Q: The target is small ribosomal subunit protein bS16 from Caldisericota.

Target sequence: MATKIKLARVGAPHRAFYRVIVSDSRFATDSKVIEIVGHWNPVVEPEELVFNKEKVLDWLKKGAQPTESVVNLLKRAKIWDEYLKLKGGK

Starting minibinder: SEDEDDDENLELIVEKKGGFLYLIIIKGNIVSVYKMPASKKKVKKTFKKNPKARKKFIKAWKKRKDKKGISSKNEKDFEKVIDLLEQ

The predicted pose of the binder on its target:
Amino acid sequence: MATKIKLARVGAPHRAFYRVIVSDSRFATDSKVIEIVGHWNPVVEPEELVFNKEKVLDWLKKGAQPTESVVNLLKRAKIWDEYLKLKGGK
Amino acid sequence: SEDEDDDENLELIVEKKGGFLYLIIIKGNIVSVYKMPASKKKVKKTFKKNPKARKKFIKAWKKRKDKKGISSKNEKDFEKVIDLLEQ
Repeated sequence: MATKIKLARVGAPHRAFYRVIVSDSRFATDSKVIEIVGHWNPVVEPEELVFNKEKVLDWLKKGAQPTESVVNLLKRAKIWDEYLKLKGGK
Repeated sequence: SEDEDDDENLELIVEKKGGFLYLIIIKGNIVSVYKMPASKKKVKKTFKKNPKARKKFIKAWKKRKDKKGISSKNEKDFEKVIDLLEQ
């Protein structure tokens, strides 16, 4: 499956803000966005990370492959542990 | 106005790791994680700059106390953070 869950930077050049997106990675640059499933604002205080848990879990179950950066954020949000339980729970 | 929102499931997980405080708020399908330095001065300054986040954390704390879900190991450190925010 060529579907990935990755970070897309959308803030101003000096102000990083990321969307967590689901995209098709078969095209080299500017993969088309299928869905936005969260955001990460690392430069505000407090640093903010938001996910739609149901959407993320659904895409993971379908075989979407998160980048290493996205996996680390999913661990922080306690979603990765839940996915591993679902994956191994049958 | 606030009666429509009181029926949603709301969970709060508090972690202190590597000099940082992580506040994880789960409301329905939305998970929000807030990371800040785990010092009293920095937490107070952070919430002074972000009153929306402060209000969200206090609301989550009040609902969690009613559910008795906080472990005794972390409760005292988290109580200090909340006491600071409610002053």

A: Every structure and binding change here is a computational prediction, not a measurement.

Q: Binder V33, on strand 3, shares a backbone hydrogen bond with target L49 and packs against L49, R76 and A77. Does V33L raise binding?

A: It doesn't; predicted binding is flat. Leucine keeps the backbone bond but packs only against target R76, so its extra bulk seems to offer nothing.

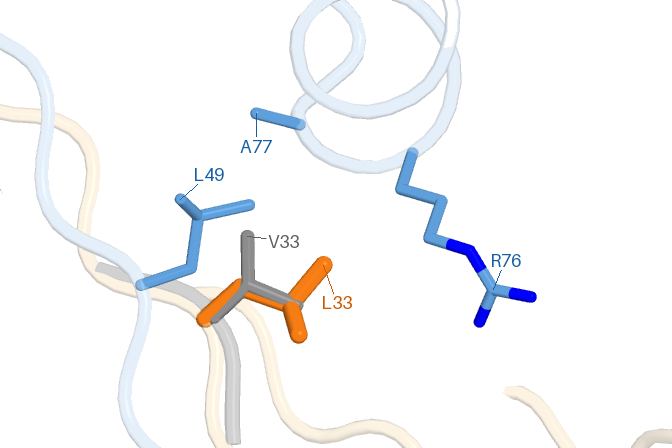
V33L beside target L49, R76 and A77, with the old side chain gray, the new one orange and target residues blue. The close-ups each come from a single predicted structure, whose polar contacts are dashed; the text goes by what most predictions agree on, which may be fewer bonds.

Q: Binder I26, on strand 2, just grazes target K53. Would you keep I26E or drop it?

A: Either way, modelled binding doesn't shift, so the parent stays. Glutamate forms a salt bridge with target K53, perhaps offset by the cost of shedding water.

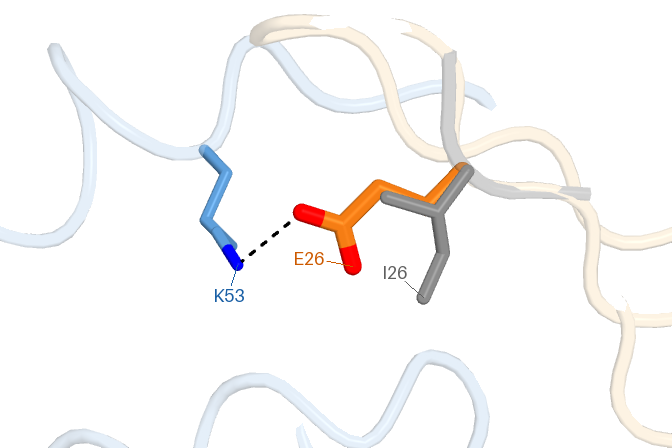
I26E with target K53.

Q: Back at binder V33, with its backbone bond to target L49, does V33P make binding more or less avid?

A: Far less avid, the model suggests, and no reliable bound structure emerges. Proline lacks an amide hydrogen and fits strands poorly, so it probably disrupts the pairing with the target's strand.

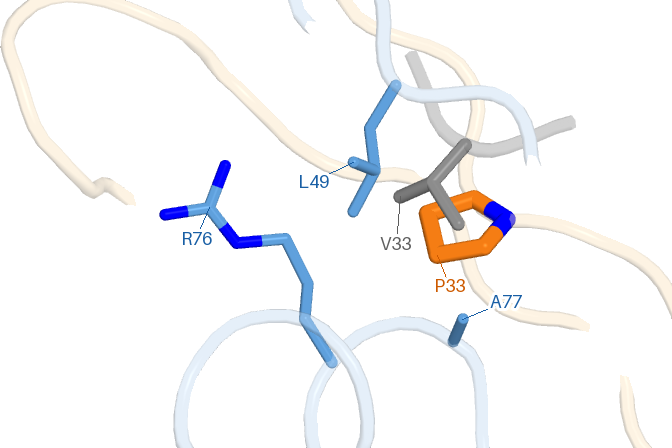
V33P laid onto the parent's pose, with target L49, R76 and A77.

Q: Binder loop residue N29 hydrogen-bonds to target E54 and, backbone to backbone, to K53. Would N29D count as affinity-maturing?

A: No, predicted affinity stays flat. Aspartate swaps the bond to target E54 for a close approach of like charges, while binder A53 gains contact with target P46. The surviving backbone bond may be what matters.

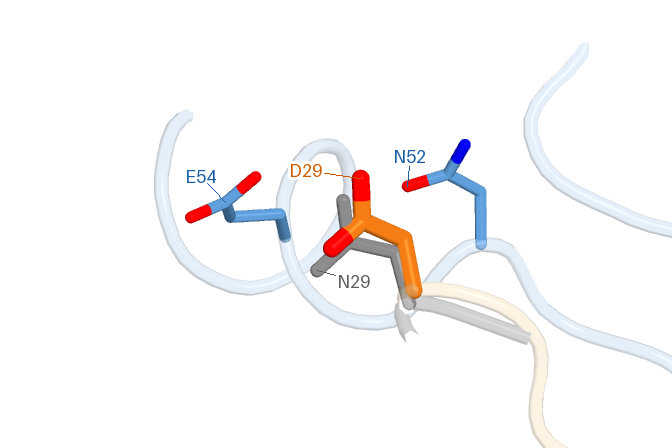
N29D with target N52 and E54.

Q: Binder I13, on strand 1, hardly reaches target K78. Is I13K deleterious?

A: No, it is predicted to be neutral. Lysine also only brushes target K78, probably too lightly for much repulsion.

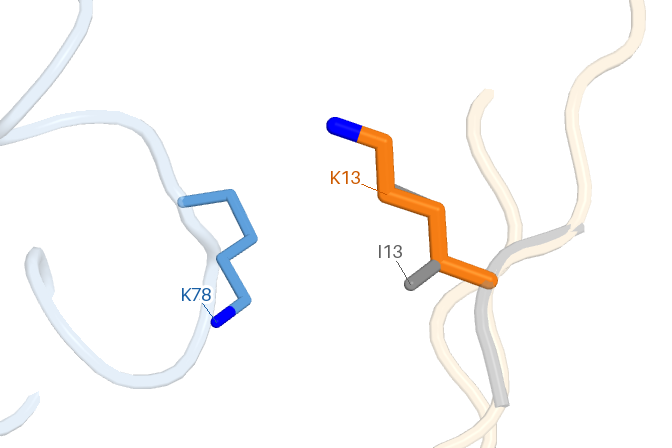
I13K with target K78.

Q: Binder I24, on strand 2, rests against target K78. Should I expect I24V to boost binding?

A: No, expect no change. The shorter valine only skims target R76, A77 and K78, suggesting that the original packing contributes little.

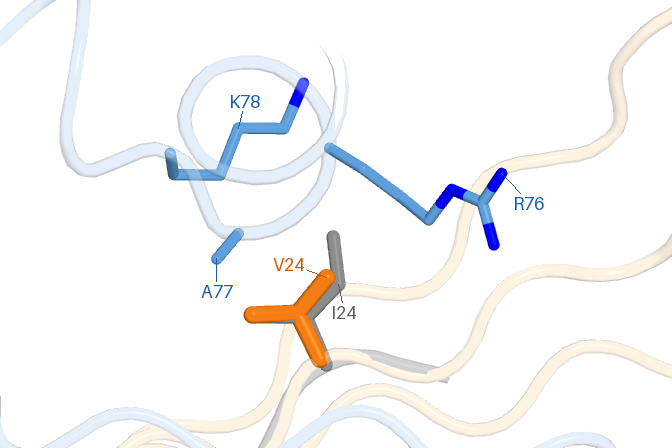
I24V with target R76, A77 and K78.

Q: Returning to binder N29 and its hydrogen bond to target E54, does N29K raise binding?

A: It doesn't; computed binding is level. Lysine forms a salt bridge with target E54 and keeps the backbone bond to K53. Neutral, negative and positive residues fare alike, so charge seems unimportant here.

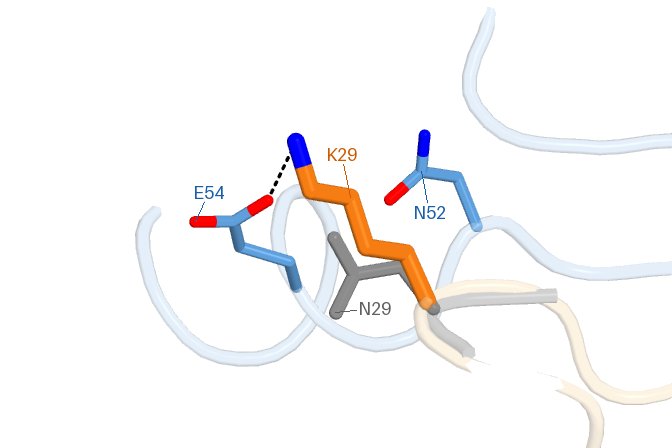
N29K with target N52 and E54.

Q: Binder S32, on strand 3, lightly touches target L49 and V50. Would you keep S32A?

A: It makes no difference to predicted binding, so the parent stands. Alanine touches the same residues as lightly, and binder A53 again meets target P46. The hydroxyl appears dispensable.

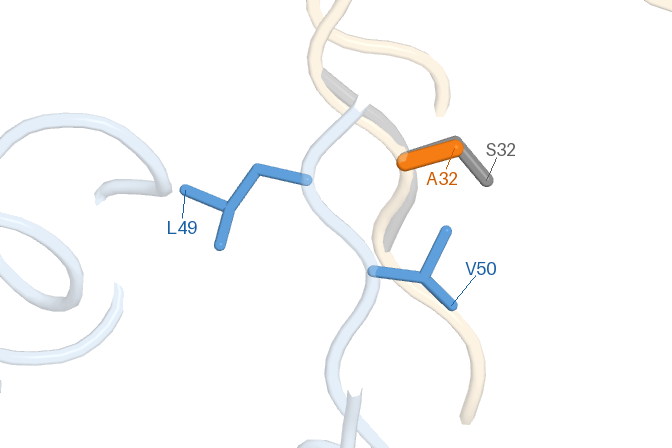
S32A with target L49 and V50.

Q: Binder E86, on helix 3, has no lasting target contact. After E86L, is binding more or less avid?

A: More avid, by prediction, and this mutant becomes the parent. Leucine has no lasting contact either. Binder A53 now packs against target P46, but it does so in N29D and S32A without benefit, so the contacts don't explain the gain.

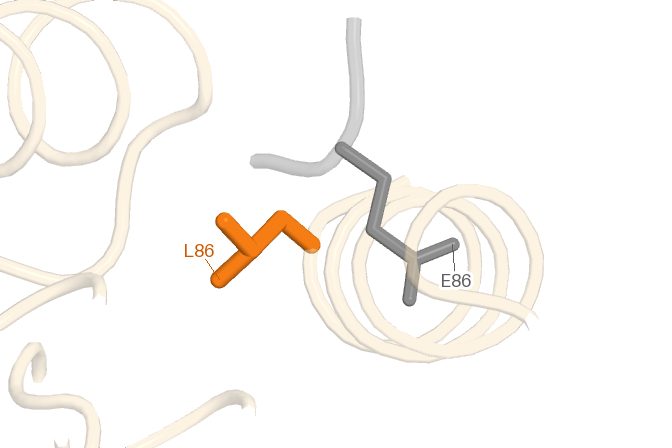
E86L with the old binder laid onto the new pose and no target residue near enough to draw.

Q: Binder V31, on strand 3, pairs with the backbone of target F51 and nestles against K53, A77 and I79. Does V31M mature affinity?

A: No, modelled affinity holds steady. Methionine loses target A77 but keeps the rest, probably because it is flexible enough to adapt.

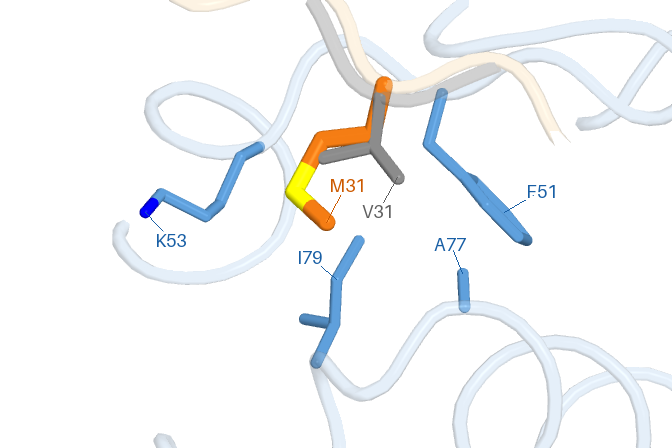
V31M with target F51, K53, A77 and I79.

Q: Binder A53, on helix 2, touches target P46 in this parent. Is A53L deleterious?

A: No, it is predicted to be advantageous, and it joins E86L in the parent. Leucine still packs against target P46, plausibly covering more of its nonpolar ring. The gain comes despite binder Y34 losing its hydrogen bond to target E48, and binder N50 its contact with target P46.

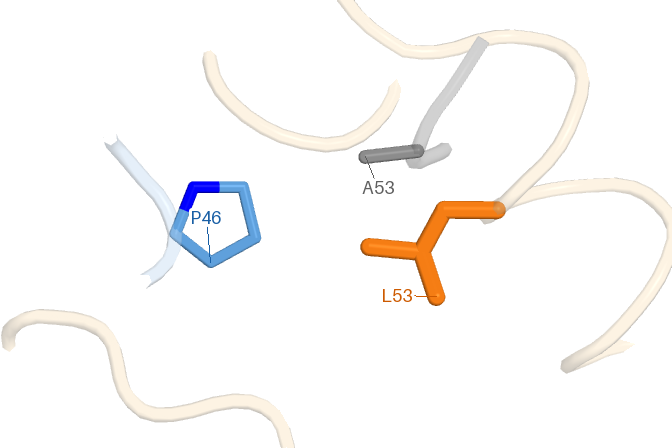
A53L with target P46.

Q: Binder V81, on helix 3, makes no consistent target contact. Should I expect a boost from V81L?

A: No, expect the same binding. Leucine also stays off the target, so its added carbon presumably has nothing there to engage.

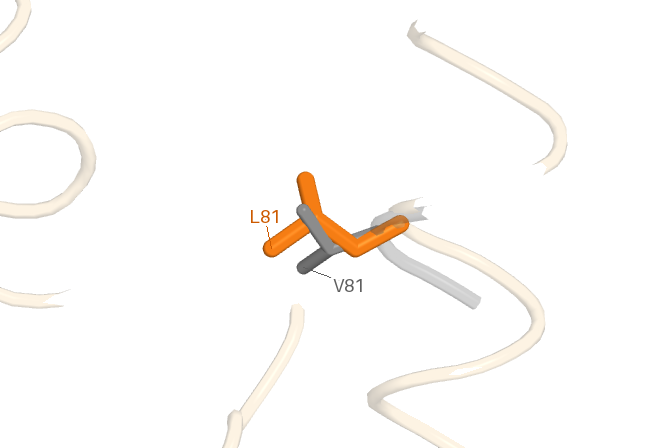
V81L, with no target residue near enough to draw.

Q: Binder K35, on strand 3, meets target E47 through a backbone bond, packing and a salt bridge, but lies near the positive target R76. Does K35L raise binding?

A: It doesn't; predicted binding is unchanged. Leucine keeps the backbone bond and packing. Losing both the attraction and the repulsion may come out even.

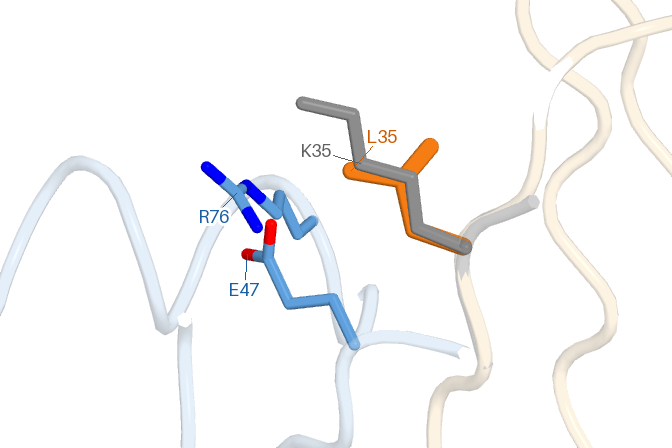
K35L with target E47 and R76.

Q: Binder T46, on helix 1, leans on target P46. Would you keep T46N or drop it?

A: Computed binding doesn't shift, so the parent stays. Asparagine retains target P46 and adds packing and a hydrogen bond with target E45, which binder P37 and K49 now also reach. The new polar bonds may merely replace bonds to water.

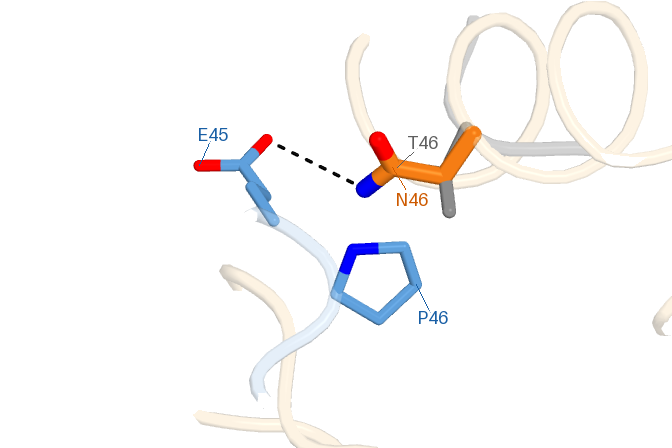
T46N with target E45 and P46.

Q: Binder V43, also on helix 1, has no persistent target contact. Is binding more or less avid after V43L?

A: Apparently neither, in the model. Leucine makes no persistent contact either, which probably explains the indifference.

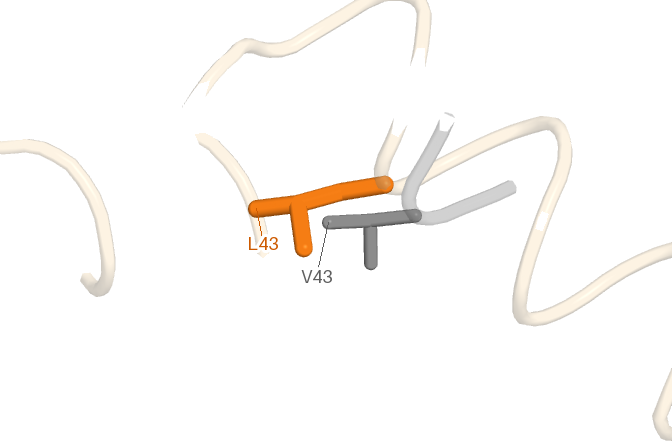
V43L, with no target residue near enough to draw.

Q: Binder Y22, on strand 2, lies against target R76. Would Y22S be affinity-maturing?

A: No, predicted affinity stays flat. Serine lets go of the target, and binder V33 also loses target R76, suggesting that packing against this arginine is worth little.

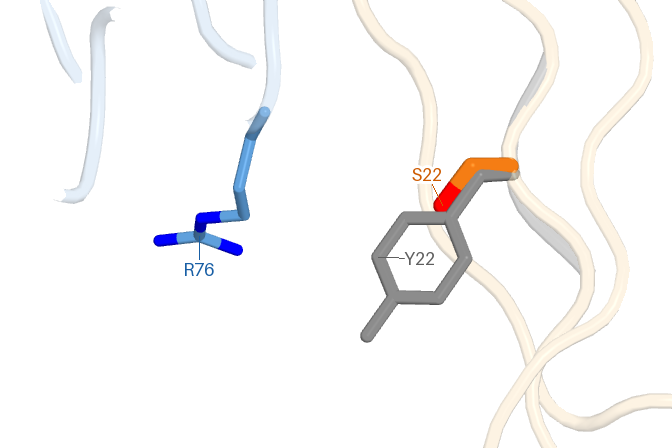
Y22S with target R76.

Q: Binder K35 still forms its salt bridge with target E47, close to target R76. Is K35Y deleterious?

A: Yes, it is predicted to weaken binding, and it is dropped. Tyrosine keeps the backbone bond and packing with target E47, loses the salt bridge and settles against target R76. Binder Y22 and V33 both lose that arginine, while binder Y34 regains its bond to target E48. K35L and Y22S tolerate these losses separately, so their combination, or the ring's bulk, may be responsible.

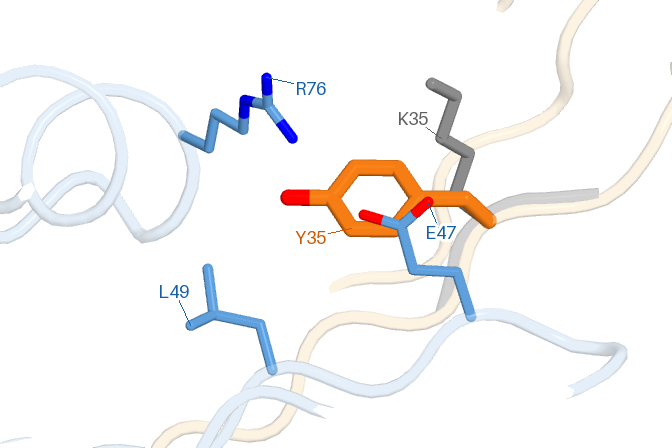
K35Y with target E47, L49 and R76.

Q: Which design is best overall?

A: E86L/A53L, which has a confidently modelled interface and is predicted to bind far better than the starting design.

Final sequence: SEDEDDDENLELIVEKKGGFLYLIIIKGNIVSVYKMPASKKKVKKTFKKNPKLRKKFIKAWKKRKDKKGISSKNEKDFEKVIDLLLQ

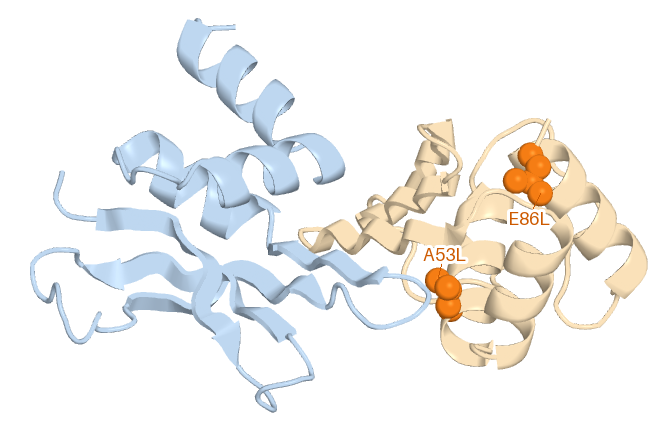
The whole final complex, with the target pale blue, the binder pale orange and the E86L/A53L side chains as orange spheres.

Q: What does this target want from a binder?

A: The predictions favor a strand laid along the target's own, with binder N29, V31, V33 and K35 making backbone bonds to target K53, F51, L49 and E47, respectively. Nonpolar side chains suit binder positions 31 and 33, where valine suffices. Binder position 35 accepts lysine or leucine, and position 29 tolerates either charge.

They also favor nonpolar cover for target P46, which is surrounded by binder Y34, M36, T46 and L53, with leucine outperforming alanine at 53. Leucine is preferred to glutamate at binder position 86 too, for reasons the contacts don't reveal.

Extra salt bridges or hydrogen bonds to target K53, E54 and E45 bring no predicted gain. The changes to avoid are tyrosine at binder position 35 and, above all, proline at 33, in the middle of the pairing strand.